The target was a putative lactose-specific phosphotransferase enzyme IIA component from Amygdalobacter.

Target sequence: MDDLELIFCQIIAQAGTAKSNYIEAMRCAREADFAKAESLINEANPAFMKAHEAHRELLVKEADGEKIPFSLLLMHAEDQLNSAEIFKTISEETLATMCTLLAKK

Starting binder sequence: SSSRLEELRRRQRNSQIAMLKYVIAVLRKLLKKAEKEQKKAGGNDPKIDKKIEQIKAIIAQLQQNLERVKREQ

Predicted starting complex, target first:
């Protein structure tokens, strides 16, 4: 259980870092600071990938026959990873949208 | 209506803070256990040392996330 909780916490930490950077990138895109917005997305991507790698450890454990018990911490890890994936997509689309709109000027 | 939006954002922030504090508390419990194991092993088990450093790094990352949530609206 202690090893599983550590994996759950790692997912939460990495996803939270990625999400924070994706959200800040959208704020920078709103201010037309596209270089900083792109830099923040690029900074977020490694944390996003680390969250997915930690989540993959759970999938491997389950495939190997280990039963992963439900817990509040697991459910939080799953929703934070999904949230980070959504914000990744939204931040990329926001940057592209702002670039398109301002280029028409 | 901007007063209501501000209240909803404050409640969301407080909920995020509470959850981050809970996750940090879980990690501090795990750190305490790992430090006990390190003492029993005489301080020379690289696997235990690596686990302790990993736990400390995750706590630091979550504390940084916590500070960002507290300052951002």
């Amino acid at each position: 259980m202690d090893d599983l909780e550590l994996i759950f916490c790692q997912i939460i930490a990495q996803a939270g870092t990625a999400k924070s950077n994706y959200i800040e990138a959208m704020r920078c895109a709103r201010e037309a600071d596209f270089a900083k917005a792109e830099s923040l997305i690029n900074e977020a991507n490694p944390a996003f990938m680390k969250a997915h790698e930690a989540h993959r450890e759970l999938l491997v454990k389950e495939a190997d026959g280990e039963k992963i018990p439900f817990s509040l911490l697991l459910m939080h890890a799953e929703d934070q990873l999904n949230s980070a994936e959504i914000f990744k997509t939204i931040s990329e689309e926001t940057l592209a949208t702002m670039c398109t709109l301002l280029a028409k000027k | 209506s901007s007063s209501r939006l501000e209240e909803l954002r404050r409640r969301q922030r407080n909920s995020q803070i509470a959850m981050l504090k809970y996750v940090i508390a879980v990690l501090r419990k795990l750190l305490k256990k790992a430090e006990k194991e390190q003492k029993k092993a005489g301080g020379n088990d690289p696997k235990i040392d690596k686990k302790i450093e990993q736990i400390k790094a995750i706590i630091a990352q979550l504390q940084q996330n916590l500070e960002r949530v507290k300052r951002e609206q």

All structures and effects reported here came from computational modelling, and none was measured.

The first step applied K51I/Q54Y to the starting binder, which served as the reference until a better design replaced it. In the binder's second helix, K51 formed a salt bridge with target D3, and Q54 rested against target L6. Predicted binding was greatly reduced. I51 lay against target M1 and Y54 still met L6, while the first helix gained contacts with target I12, L72 and Q80 but lost its hold around D2 and E5. The missing salt bridge and the bulky tyrosine may both have unsettled the fit, and the pair was discarded.

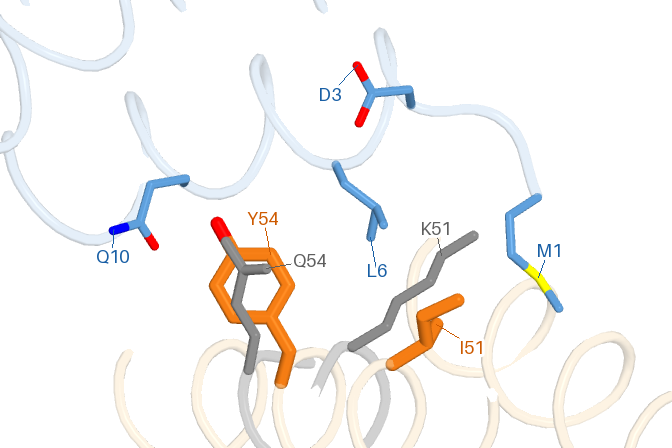
K51I/Q54Y beside target M1, D3, L6 and Q10, with old side chains in gray, new ones in orange and target residues in blue. Only one of the repeated predictions is pictured each time, with dashes for its possible hydrogen bonds; only those that persist from model to model count as bonds in the text.

The next step was L27F in the first helix, where the leucine sat against target C9. This was predicted to be very harmful. The model could not place the binder with confidence, so no new contacts could be assigned. A rigid aromatic ring was probably too large for the space facing the cysteine, and the leucine stayed.

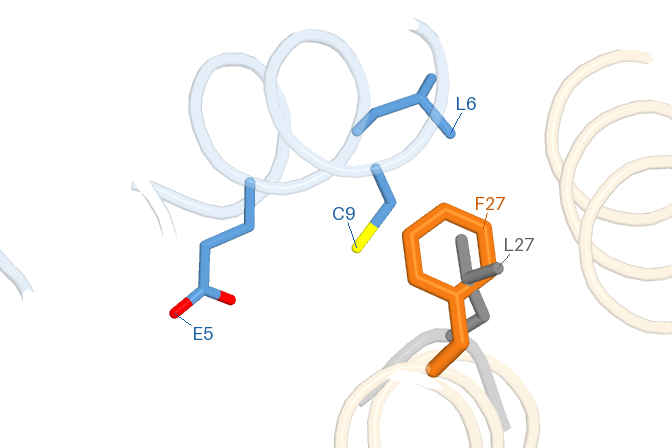
L27F with target E5, L6 and C9.

K29R altered a first-helix lysine that had no persistent contact with the target. Predicted binding was essentially unchanged. The arginine formed a salt bridge with target E5, but an exposed ion pair competes with water and may add little. The change was not kept.

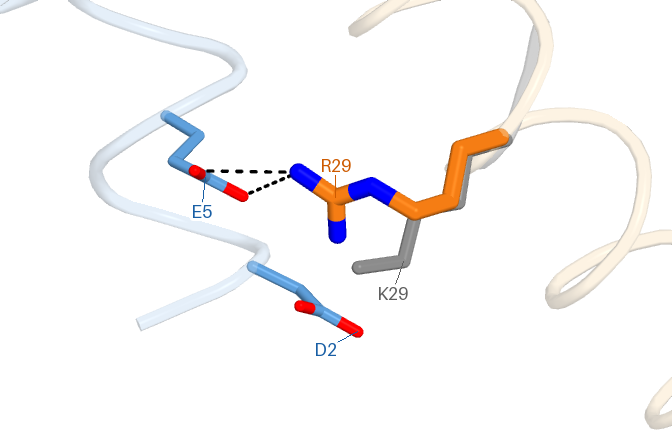
K29R near target D2 and E5.

K51E reversed the charge of the binder residue that paired with target D3. The change was predicted to be harmful. The glutamate lay against target M1 and the salt bridge was gone. An acid was probably a poor neighbour for this already acidic end of the target helix, and the reference stood.

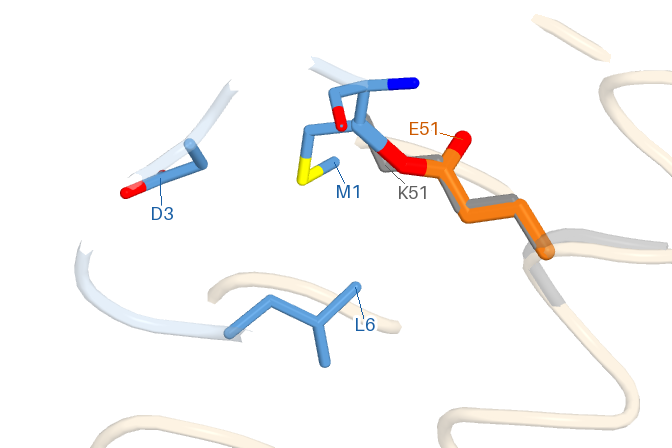
K51E with target M1, D3 and L6.

Q61I replaced a second-helix glutamine that lay against target A13 and Q14 and made hydrogen bonds to Q14, T17 and the backbone of A13. The model rated it harmless, though no better than the reference. Isoleucine kept only the nonpolar contact with A13, suggesting that the hydrogen bonds contributed little or that burying a hydrophobic surface made up for them. Glutamine was retained.

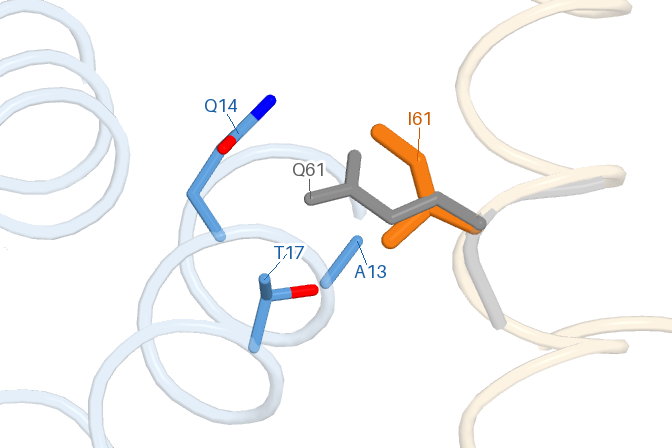
Q61I facing target A13, Q14 and T17.

With K51N, the lysine bridging to target D3 became a short, neutral amide. Predicted binding was reduced. The asparagine only grazed target L6, and the change was dropped. Since removing the charge was unfavorable, as reversing it had been, repulsion alone was an unlikely explanation. The lysine's reach and positive charge seemed useful in themselves.

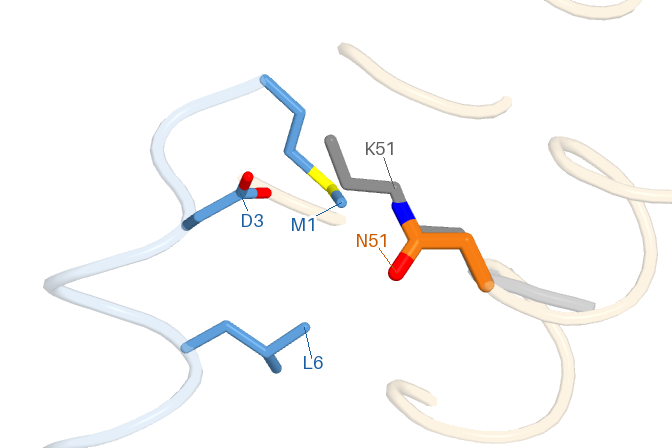
K51N alongside target M1, D3 and L6.

K33F/I55T changed both helices of the binder. K33 had formed a salt bridge with target D2, and I55 had leaned on target L6. A large reduction in predicted binding followed. Each new side chain made only faint contact with the old partner, and binder V26 and L30 lost touch with target E5 and L6, respectively. Giving up an ion pair and a hydrophobic contact together probably loosened this end of the interface, although the share of each was unknown. Neither change was kept.

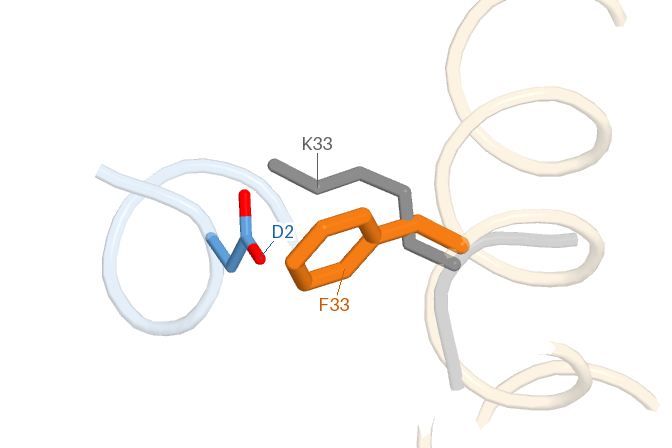
K33F, from the K33F/I55T pair, next to target D2.

The following step was L30R/I55L. Binder L30 nestled among target D2, E5 and L6, and I55 also touched L6. The pair was predicted to be strongly harmful and was set aside. R30 formed salt bridges with both D2 and E5, and L55 still met L6, but position 30 no longer covered that leucine and binder V26 lost E5. The new ion pairs may have been poor compensation for close nonpolar packing, though the altered shape at position 55 could also have mattered.

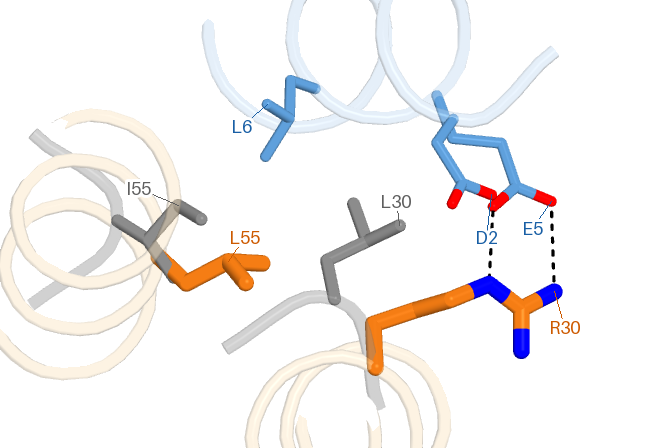
L30R/I55L with target D2, E5 and L6.

L27A shortened the binder leucine that faced target C9. Predicted binding was improved, and this design became the reference. The alanine hardly reached C9, yet new contacts appeared elsewhere: binder M19 with target L72, V23 with L73, and Q61 more closely with T17. Taken with the phenylalanine result, this suggested that bulk at position 27 held the helices away from the target, and that a small residue let its neighbours settle in.

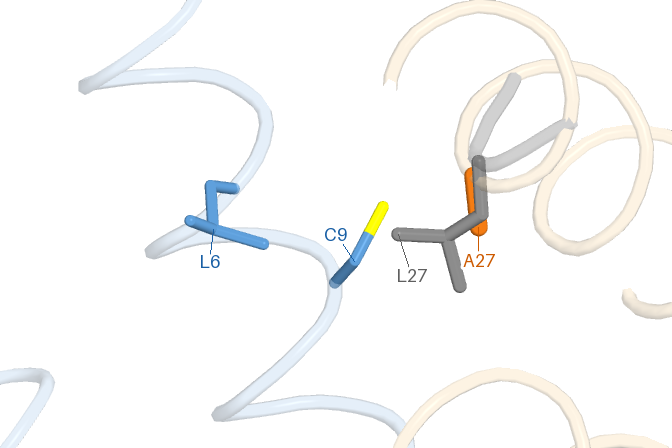
L27A opposite target L6 and C9.

On this background, I55E put an acid in place of the isoleucine resting on target L6. It was predicted to be harmful. The glutamate still lay against L6, while binder Q61 lost its packing with target T17. A charged group next to a leucine probably paid a price for shedding water, so the isoleucine remained.

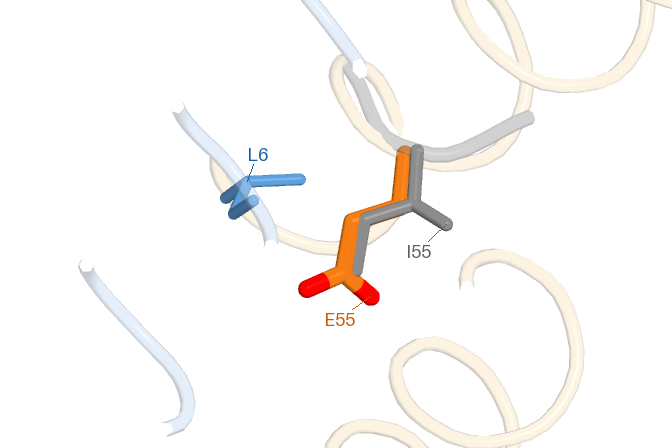
I55E beside target L6.

K51P/E72Q altered two charged binder residues. K51 paired with target D3 and now also touched L6, while E72, in the binder's tail, formed a salt bridge with target R27. Predicted binding was reduced, and the pair was rejected. Neither new residue held a lasting contact with the target. The result agreed with the earlier losses at position 51, and proline may also have disturbed the helix, so the importance of E72 remained unclear.

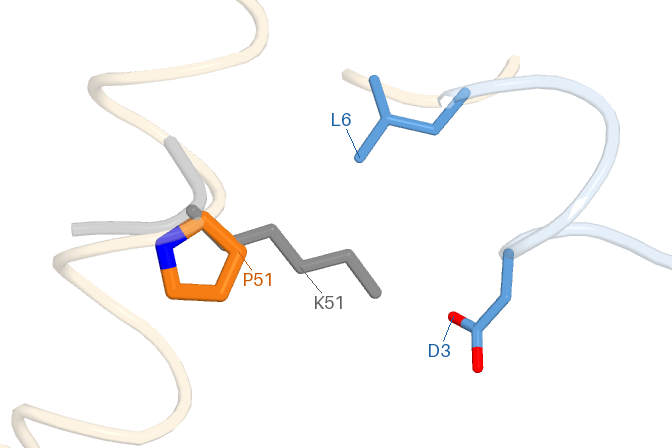
K51P, from the K51P/E72Q pair, with target D3 and L6.

A27G removed the methyl group with which the binder just brushed target C9. The change was predicted to be harmless. Glycine stayed in similarly faint contact, as if the alanine had already relieved any crowding. With nothing gained, the reference kept alanine, which is also generally the better helix former.

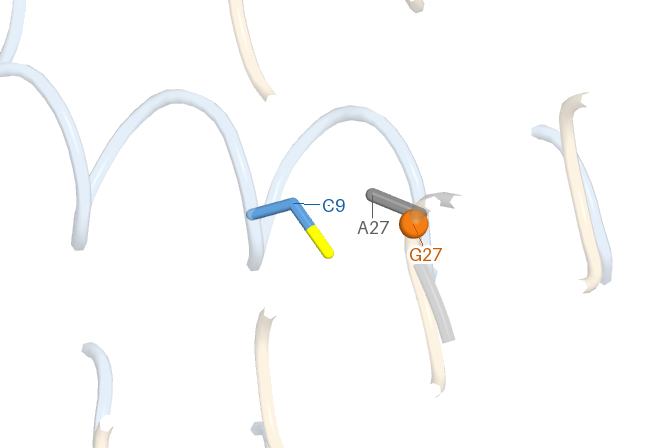
A27G facing target C9.

Q61E placed a charge on the binder residue that lay along target A13, Q14 and T17 and hydrogen-bonded to the latter two. Predicted binding remained about the same. The glutamate kept A13 and the hydrogen bond to T17 but lost Q14, and binder R68 parted from target S20. The site was probably open enough to water to accept a charge. The change was not adopted.

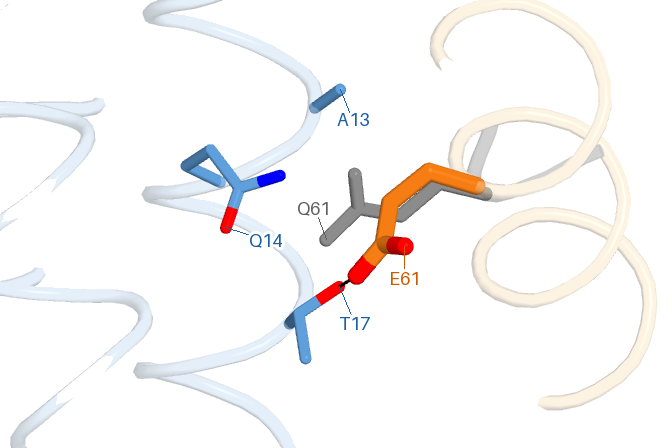
Q61E with target A13, Q14 and T17.

Q61V tested a small, branched side chain in place of the same glutamine, with its contacts to target A13, Q14 and T17. This too was predicted to be harmless, and the reference stayed as it was. Valine touched only A13. That contact was common to every residue tried here, whereas the hydrogen bonds appeared dispensable.

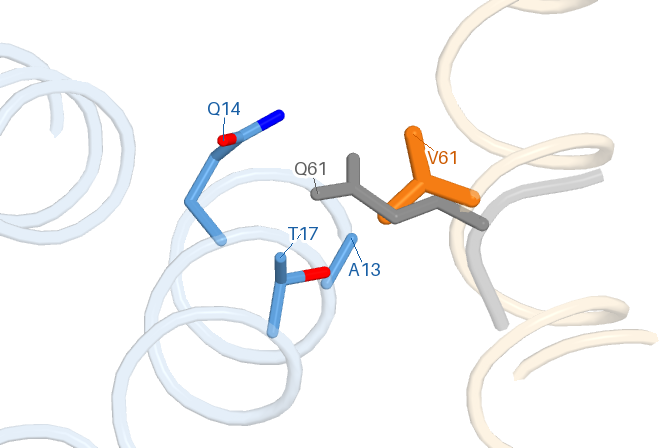
Q61V against target A13, Q14 and T17.

I55V trimmed one carbon from the binder isoleucine next to target L6. It left predicted binding roughly unchanged and was not carried forward. The valine made only light contact with L6, and binder M19 lost target L72. Compared with glutamate, valine suggested that staying nonpolar mattered more here than the extent of contact.

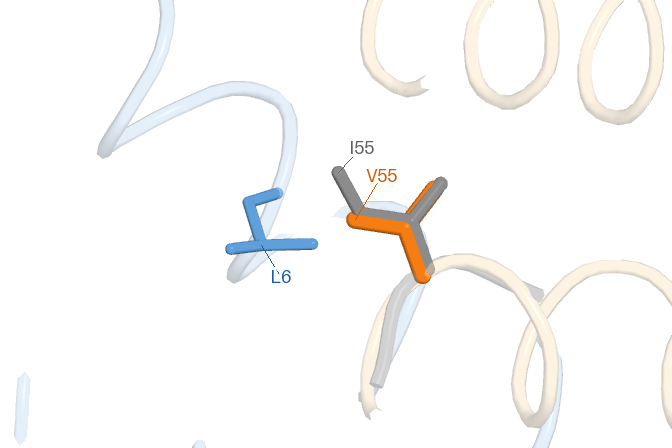
I55V near target L6.

V23F enlarged a first-helix valine that sat among target C9, I12 and L73. The model predicted this to be harmful. The ring reached target I12, L73 and H76 but left C9, while in the second helix I55 and I58 lost target L6 and L62 lost I12. The phenylalanine probably acted as a wedge, making its own contacts at the expense of the other helix. Valine was kept.

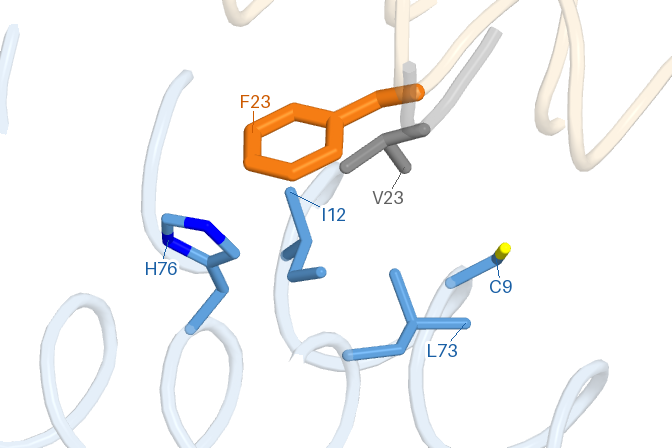
V23F among target C9, I12, L73 and H76.

M19W/Q54K combined a change in each helix. Binder M19 lay against target L72 and H76, and Q54 only skimmed target L6 and Q10. The pair was predicted to be helpful and became the new reference. W19 kept both of the methionine's partners and K54 made a hydrogen bond to Q10, although binder V23 lost target L73. The broad indole may have covered the leucine and histidine better, and the lysine may have suited the acidic surroundings, but neither change was tested alone.

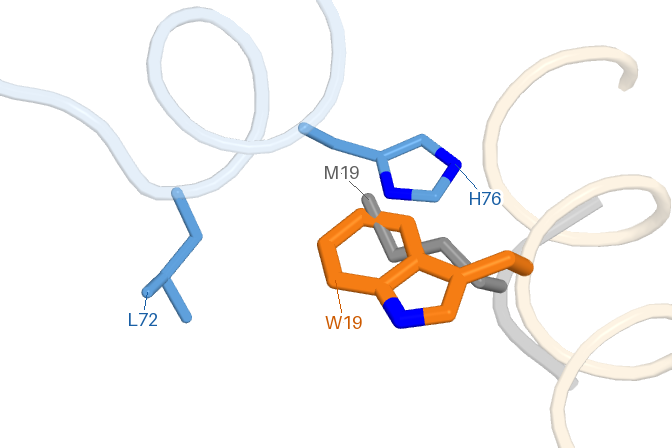
M19W, from the M19W/Q54K pair, with target L72 and H76.

Q38L replaced a first-helix glutamine that made no regular contact with the target. Predicted binding was effectively unchanged. The leucine made none either, presumably because the position lay outside the interface, and it was not retained.

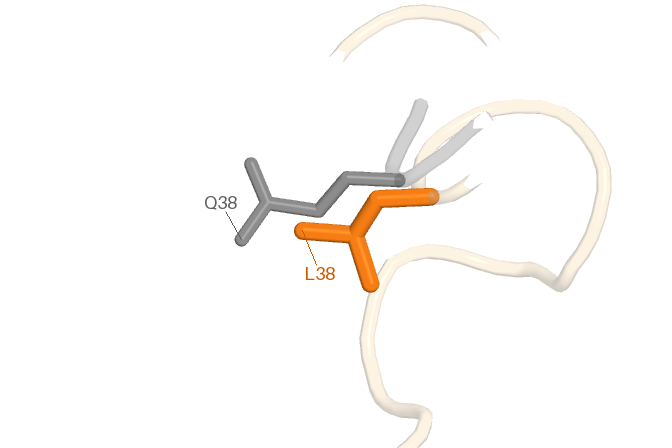
Q38L, with no target residue close enough to be drawn.

The best design overall carried M19W/L27A/Q54K. Its predicted binding was improved over the start, and its interface was modelled with confidence.

Final binder sequence: SSSRLEELRRRQRNSQIAWLKYVIAVARKLLKKAEKEQKKAGGNDPKIDKKIEKIKAIIAQLQQNLERVKREQ

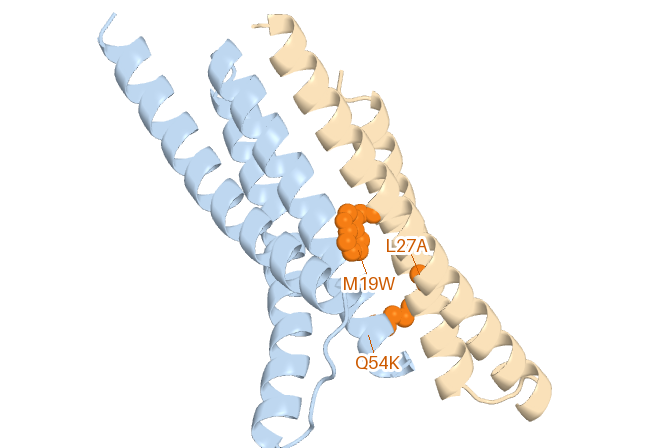
The final complex, with the target in pale blue, the binder in pale orange and the side chains that differ from the start as orange spheres.

The predictions favored a close, nonpolar fit along target L6, C9, I12 and A13, supplied by binder V23, V26, L30, I55, I58 and L62. Size mattered near C9: position 27 did best with alanine or glycine, and position 23 preferred valine to phenylalanine. Position 55 accepted isoleucine or valine. A large aromatic residue found room at position 19, against target L72 and H76, in combination with K54 beside Q10.

Around this core, the predictions favored keeping lysines near the target's acidic D2, D3 and E5. The evidence was clearest for K51, although its salt bridge was not among the contacts of the final model, where K33 and K29 paired with D2 and E5. Binder N65 hydrogen-bonded to target T17 and the A13 backbone but was never varied, E72 paired with target R27, and position 61 tolerated polar, acidic and nonpolar residues. The changes to avoid, according to the model, were aromatic bulk at 23 or 27, an acid at 55, loss of the lysine at 51 and, less certainly, trading the leucine at 30 for salt bridges.